User: The target is the HMA domain of rat copper-transporting ATPase 1: VLLKMRVEGMTCHSCTSTIEGKVGKLQGVQRIKVSLDNQEATIVYQPHLITAEEIKKQIEAVGFPAF
The starting binder is an antibody Fv with these heavy and light chains: VH: QVQLVQSGAEVKKPGSSVKVSCKASGGTSRSHYDSWVRQAPGQGLEYLGWILPVRGLTKYNEKFKGRVTITADKSTSTAYMELSSLRSEDTAVYYCARHLKSEKNPSFSLNYWGQGTMVTVSS VL: DVVMTQSPLSLPVTLGQPASISCRSSQSLQTSDGNNYLYWFQQRPGQSPRRLIYKASNRDSGVPDRFSGSGSGTDFTLKISRVEAEDVGVYYCMQNMEVPYTFGQGTKLEIK

This is the structural model for those sequences.
Amino acid sequence: VLLKMRVEGMTCHSCTSTIEGKVGKLQGVQRIKVSLDNQEATIVYQPHLITAEEIKKQIEAVGFPAF
Amino acid sequence: QVQLVQSGAEVKKPGSSVKVSCKASGGTSRSHYDSWVRQAPGQGLEYLGWILPVRGLTKYNEKFKGRVTITADKSTSTAYMELSSLRSEDTAVYYCARHLKSEKNPSFSLNYWGQGTMVTVSS
Amino acid sequence: DVVMTQSPLSLPVTLGQPASISCRSSQSLQTSDGNNYLYWFQQRPGQSPRRLIYKASNRDSGVPDRFSGSGSGTDFTLKISRVEAEDVGVYYCMQNMEVPYTFGQGTKLEIK
Repeated sequence: VLLKMRVEGMTCHSCTSTIEGKVGKLQGVQRIKVSLDNQEATIVYQPHLITAEEIKKQIEAVGFPAF
Repeated sequence: QVQLVQSGAEVKKPGSSVKVSCKASGGTSRSHYDSWVRQAPGQGLEYLGWILPVRGLTKYNEKFKGRVTITADKSTSTAYMELSSLRSEDTAVYYCARHLKSEKNPSFSLNYWGQGTMVTVSS
Repeated sequence: DVVMTQSPLSLPVTLGQPASISCRSSQSLQTSDGNNYLYWFQQRPGQSPRRLIYKASNRDSGVPDRFSGSGSGTDFTLKISRVEAEDVGVYYCMQNMEVPYTFGQGTKLEIK
């Protein structure tokens, strides 16, 4: 399943790497790409292993509001 | 295109505060960042911090933490930078710069600049 | 903070000749996507800075093709193939890998 989320407050490229590293290691997340220019995360995940709400919570735990 | 127009030059005494405004015109954005950068006479550029006006989020260069406050008024499309406890080494031109993605500006960093505001701190 | 070091700091150039400016960062500016988050700005006398190059090698709209950027990781170069009188000013490299964004010391280009 493909999920796109708006992620705000990202103004440097180390932020995108941190989100990708944390979220990309979650069980059920197959791919994540974070775009600073678009202020957006694109996630491919397995919904029987992880929910969109948990993915959102993990991004927000890094320090960035996600919608 | 977006134009950033800053308030006029200021002469201040040590220990006082200055608040510089930066008004945007000519652009529409759902989500933009306003940054502040300064340049002491004959010196290079120094980053102060940014604001995301839609959310009120800020981030400051820790060198200035406690002395710099960045705010915005969305209704007037104006950002403000206030620097307190002024010292002579704060004498500089202060620039606002905007982070705005557009079709003609594909990278997200400092792609629109104001004209600068000279702040002179002298006793 | 990421330290950005430029050389030379003063660059007198004869009109029509090439110019080259070096920028080195204290840590890599390259991410896993292969991009290098290094930017070049020009500040003409009495003016605000103007962005010339984004992501190490991409010219902004309206920037003449005599300007080119190259490099990766920690070492970057801005080249001007044929210097014109309007190129006089100070050139800065900048990183946006982390806040605070940091700039090199500047390279003052003058016509000699």
Where is the site?

Expert: It covers the target's loop residues E8 to C12, helix residues H13 and S14, and a second loop from L36 to N38. Strand residues R6, K33 and Q39 and loop residues P65 and F67 complete it. Numbering runs sequentially along each chain, not by an antibody scheme. All structures and effects here are computed: each verdict rests on a predicted interface, not an assay.

User: What does light V99E do in CDR-L3?

Expert: Predicted affinity is higher. The starting design cannot be placed reliably on the target, so there are no earlier contacts to compare. Light E99 hydrogen-bonds to target T11 and rests against C12, plausibly helping because glutamate offers an acceptor that valine's side chain lacks. This design becomes the parent sequence.

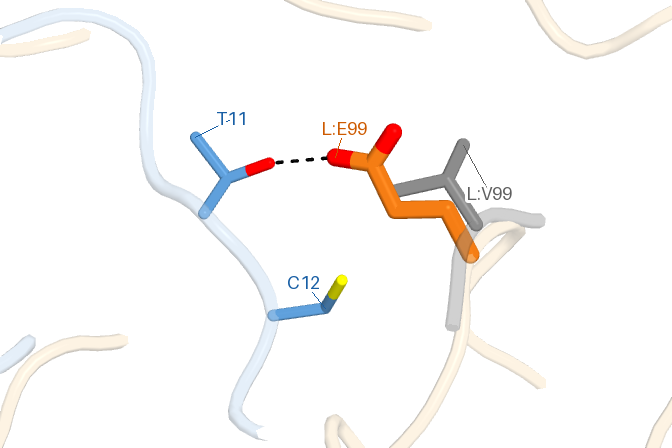
Light V99E beside target T11 and C12, with the old side chain gray, the new one orange and target residues blue. Each close-up shows one of several predicted models, with close polar atoms joined by dashes; the text follows the consensus of the predictions, so the two can differ.

User: What about heavy S31R + light Y101K?

Expert: This design is predicted to bind much more tightly. In CDR-H1, heavy S31 has no consistent contact, whereas arginine forms a salt bridge with target E8 and lies against R6 despite their like charges. In CDR-L3, light K101 keeps the tyrosine's hydrogen bond to the target T11 backbone but not its packing. Light N96 also gains a bond to that backbone and contact with target C12. Both edits enter the parent sequence, though this comparison cannot divide the credit.

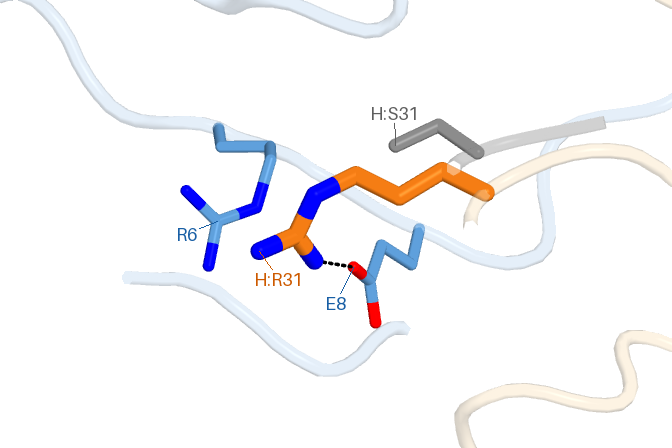
Heavy S31R with target R6 and E8.

User: How does heavy R55Y fare in CDR-H2?

Expert: Predicted binding is far weaker. Tyrosine still lies against target E8 and F67 and adds P65, but it cannot form arginine's salt bridge with E8. Other contacts shift too, and heavy K101 loses its hydrogen bond to target N38. The charge pair seems worth more than the added packing, so the parent sequence keeps arginine.

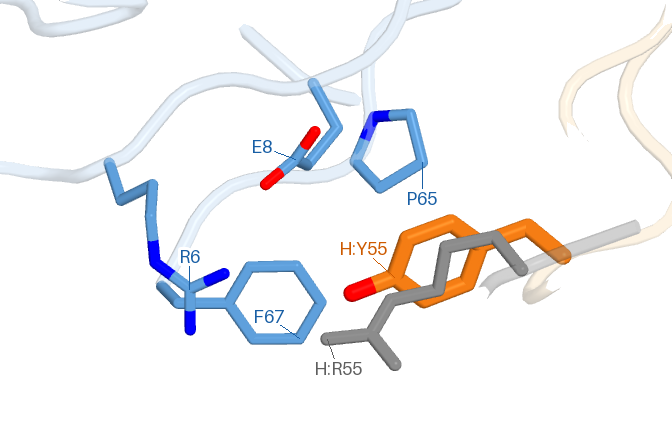
Heavy R55Y with target R6, E8, P65 and F67.

User: And heavy Y33V + L52F?

Expert: Predicted affinity is much lower. Heavy Y33, in CDR-H1, hydrogen-bonds to target Q39 and the G9 backbone while touching both residues and T11. The short, nonpolar valine retains only T11. In CDR-H2, heavy F52 keeps leucine's contact with target E8 and adds G9, which heavy W50 loses. The missing tyrosine is a likely cause, but neither edit is isolated, and neither is kept.

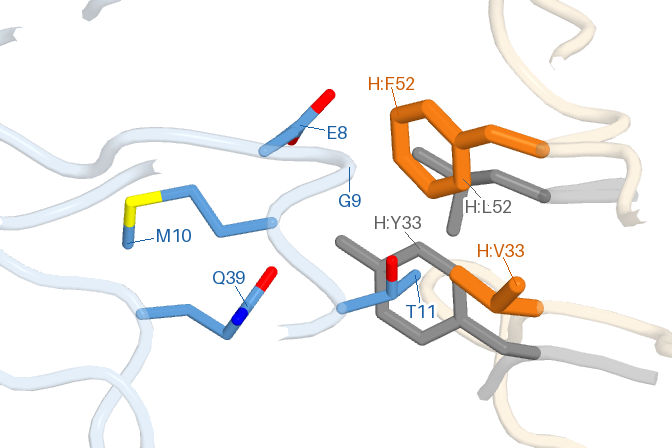
Heavy Y33V + L52F with target E8, G9, M10, T11 and Q39.

User: What happens with the reversion heavy R31S alone?

Expert: The design is predicted to bind more weakly. Serine hydrogen-bonds to target R6 and avoids a like-charge pairing, but gives up the E8 salt bridge. This isolates a contribution from heavy R31, which stays, and suggests that reaching target E8 outweighs the cost of approaching R6.

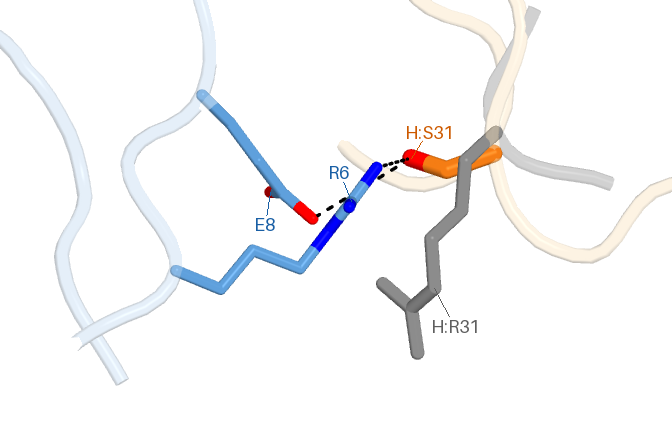
Heavy R31S with target R6 and E8.

User: What does heavy S107D do in CDR-H3?

Expert: Predicted affinity is about the same. Serine only grazes target D37, and aspartate puts a like charge near it, while heavy Y33 gains a hydrogen bond to the target M10 backbone. These effects may cancel, or both may be small. The parent sequence stays as it is.

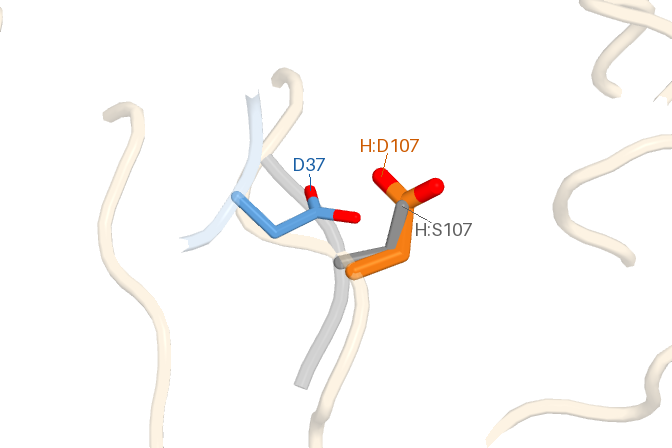
Heavy S107D beside target D37.

User: How about light Y37E + M97T?

Expert: Predicted binding is weaker. In CDR-L1, light E37 still touches target H13 but lacks the tyrosine's hydrogen bond to it. In CDR-L3, light T97 bonds to target S14 through its backbone, but loses methionine's packing and backbone bond with H13. A looser hold on that histidine may explain the result, with each edit's share unknown. Both are dropped.

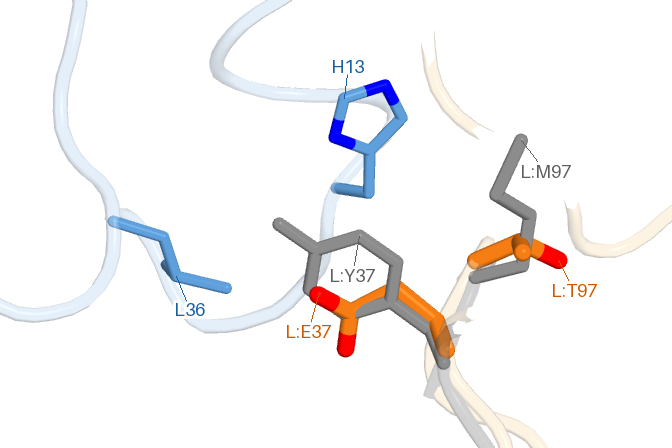
Light Y37E + M97T with target H13 and L36.

User: And light Y37P on its own?

Expert: Predicted binding is essentially unchanged. Proline touches target H13 without the tyrosine's hydrogen bond, and light M97 stops packing against H13. Neither contact therefore looks essential, so the previous loss may instead reflect the added charge or the missing backbone bond. The parent sequence retains tyrosine.

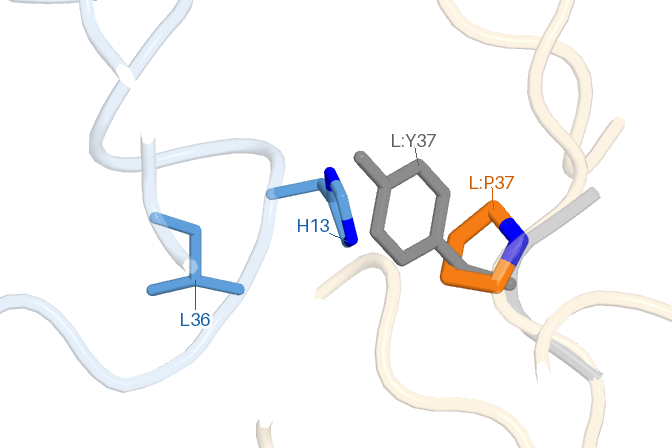
Light Y37P with target H13 and L36.

User: What comes of heavy K101D in CDR-H3?

Expert: It is predicted to bind far more weakly. Lysine lies against target D37 and hydrogen-bonds to N38, whereas aspartate finds no lasting partner. The backbone bond from heavy F108 to target D37 also disappears. A short acidic side chain probably suits this spot poorly, lacking both reach and a donor while bringing negative charge toward D37. Lysine stays.

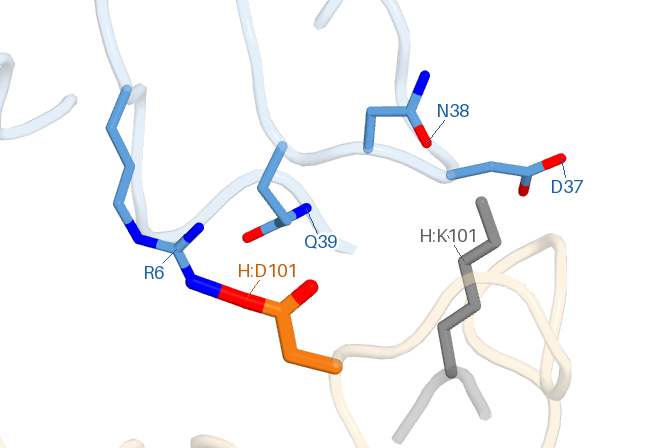
Heavy K101D with target R6, D37, N38 and Q39, the old binder laid onto the new pose.

User: What about heavy P106E in the same loop?

Expert: Predicted affinity is lower. Both residues merely brush target D37, so direct contacts explain little. However, hydrogen bonds from heavy K101 to target N38 and from the heavy F108 backbone to target D37 are lost. Proline, which is retained, may hold the loop in a shape that supports them.

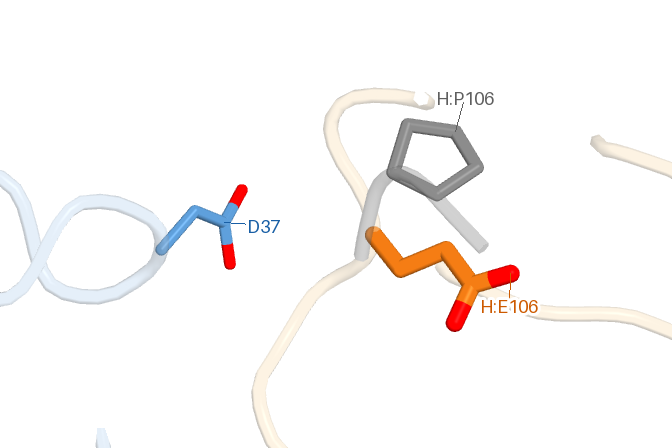
Heavy P106E beside target D37.

User: How does light T31D fare in CDR-L1?

Expert: There is no appreciable change in predicted affinity. Aspartate rests against target H13 as threonine does, and no other contacts change. The position appears to tolerate either small polar residue, and the edit is not carried forward.

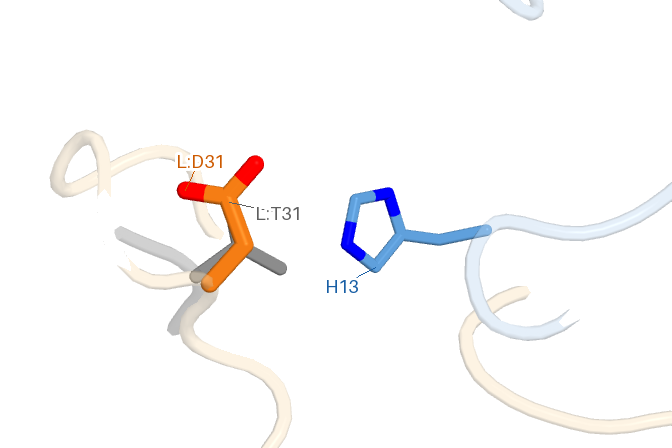
Light T31D beside target H13.

User: And light Y37F + K55D?

Expert: The pair gives weaker predicted binding. Light F37 keeps contact with target H13 but loses the hydrogen bond. In CDR-L2, light D55 replaces a salt bridge to target D37 with a like-charge pairing. Light N96 also loses its contacts with target T11 and C12. Since proline at light 37 sheds the same hydrogen bond without penalty, the charge reversal is the likelier cause, though it is not isolated. Neither edit is kept.

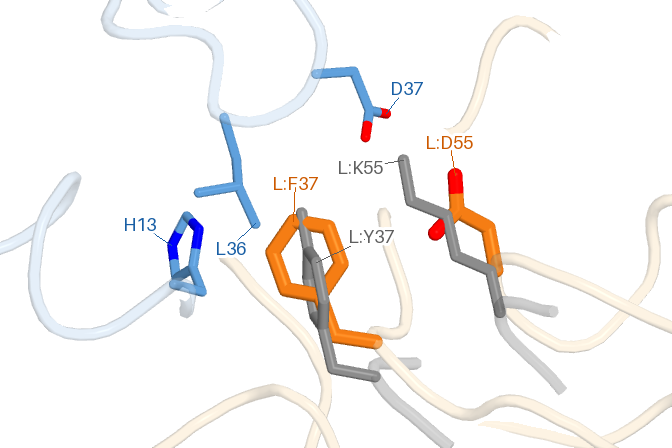
Light Y37F + K55D with target H13, L36 and D37.

User: What do heavy R31S + R55Y do together?

Expert: Predicted affinity is far lower. Both arginine salt bridges to target E8 vanish: heavy S31 has no stable contact, and heavy Y55 only leans on target E8 and F67. Heavy K101 now pairs with E8 but loses target N38, and heavy F108 loses its bond to target D37. The substitute bridge apparently cannot compensate, and both arginines stay.

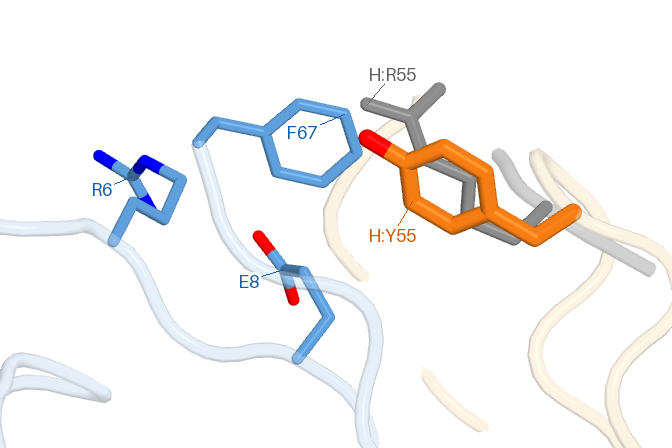
Heavy R55Y with target R6, E8 and F67.

User: What about light N96L + M97W in CDR-L3?

Expert: Predicted binding is stronger. Light L96 gives up asparagine's contacts with target T11 and C12 and settles against L36, keeping its backbone bond to H13. Light W97, like methionine, touches target H13 and bonds backbone to backbone with H13 and S14. Heavy S107 also gains a hydrogen bond to target D37. Better hydrophobic packing is a plausible reason, though neither edit is tested alone. Both join the parent sequence.

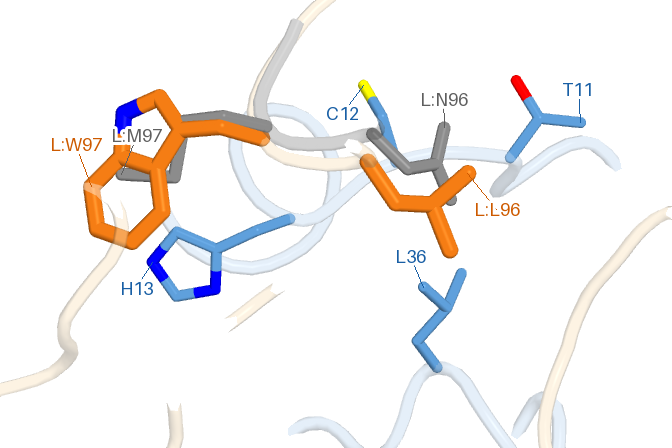
Light N96L + M97W with target T11, C12, H13 and L36.

User: How does heavy V54W + R55S compare with that?

Expert: It is predicted to bind more weakly. In CDR-H2, heavy W54 hardly reaches target E8, just like valine. Heavy S55 hydrogen-bonds to E8 but loses arginine's salt bridge and its packing against target E8 and F67. Heavy R31 loses its bridge too. This again points to charge pairing at E8, although the tryptophan may contribute to the loss. The parent sequence is unchanged.

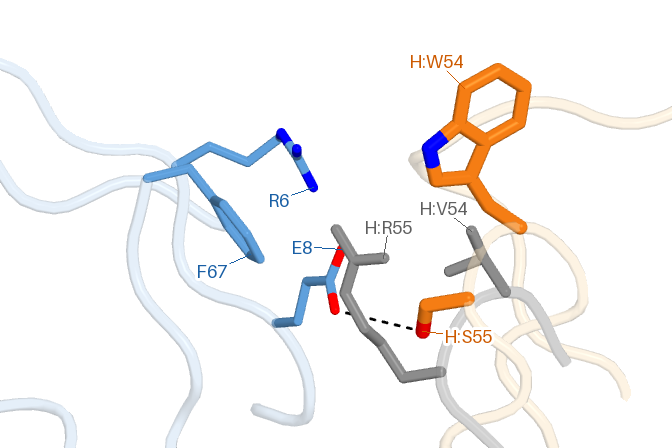
Heavy V54W + R55S with target R6, E8 and F67.

User: And heavy K101H?

Expert: Predicted affinity is lower. Histidine still touches target N38, but trades lysine's hydrogen bond to it for one to the D37 backbone, and heavy S107 loses its bond to D37. Together with the aspartate variant, this suggests a preference for a long, positively charged donor, so lysine remains.

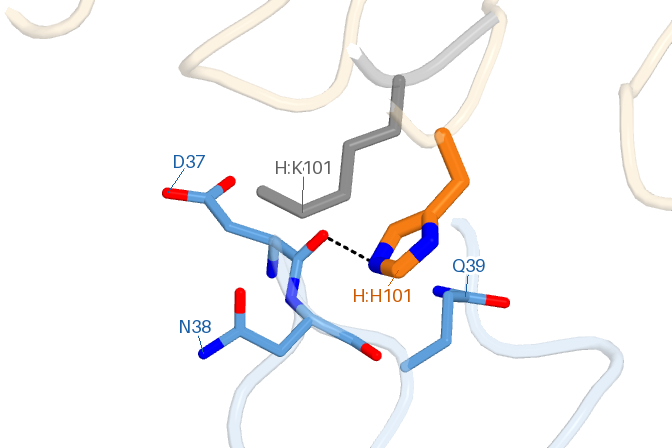
Heavy K101H with target D37, N38 and Q39.

User: Which design ranks highest overall?

Expert: The one carrying heavy S31R and light N96L + M97W + V99E + Y101K. Its interface is confidently modelled, and its predicted affinity is far higher than the starting design's.

Its sequence is: VH: QVQLVQSGAEVKKPGSSVKVSCKASGGTSRRHYDSWVRQAPGQGLEYLGWILPVRGLTKYNEKFKGRVTITADKSTSTAYMELSSLRSEDTAVYYCARHLKSEKNPSFSLNYWGQGTMVTVSS VL: DVVMTQSPLSLPVTLGQPASISCRSSQSLQTSDGNNYLYWFQQRPGQSPRRLIYKASNRDSGVPDRFSGSGSGTDFTLKISRVEAEDVGVYYCMQLWEEPKTFGQGTKLEIK

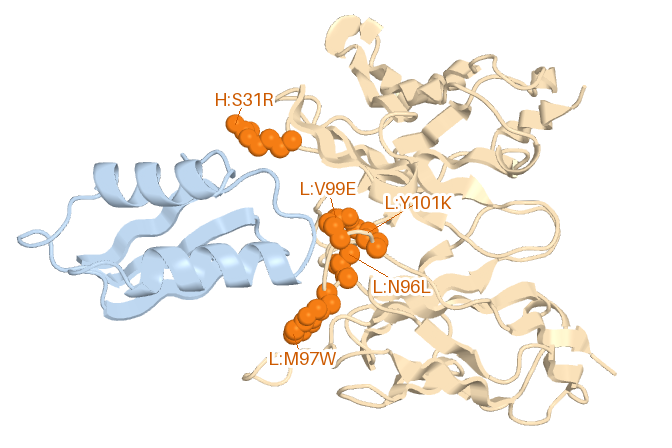
The whole final complex, with the target pale blue, the binder pale orange and side chains that differ from the start as orange spheres.

User: What does this target want from a binder?

Expert: The predictions favor long, positive side chains around its acidic residues: arginines at heavy 31 and 55 for target E8, lysine at heavy 101 for N38 beside D37, and probably lysine at light 55 for D37 itself.

Along target G9 to C12, they favor hydrogen bonding combined with close packing, supplied by heavy Y33 and light E99 and K101. Heavy W50 and F108 also contact target T11, though neither is varied. Around target H13, S14 and L36, the favored pair is light L96 and W97, combining hydrophobic side chains with backbone bonds.

Light T31D, light Y37P and heavy S107D appear tolerated where tried, without benefit. The predictions argue against removing either arginine from target E8, placing acid at heavy 101 or exchanging heavy P106 for glutamate. With less certainty, since the evidence comes from paired edits, they also disfavor shrinking heavy Y33 and reversing the charge of light K55.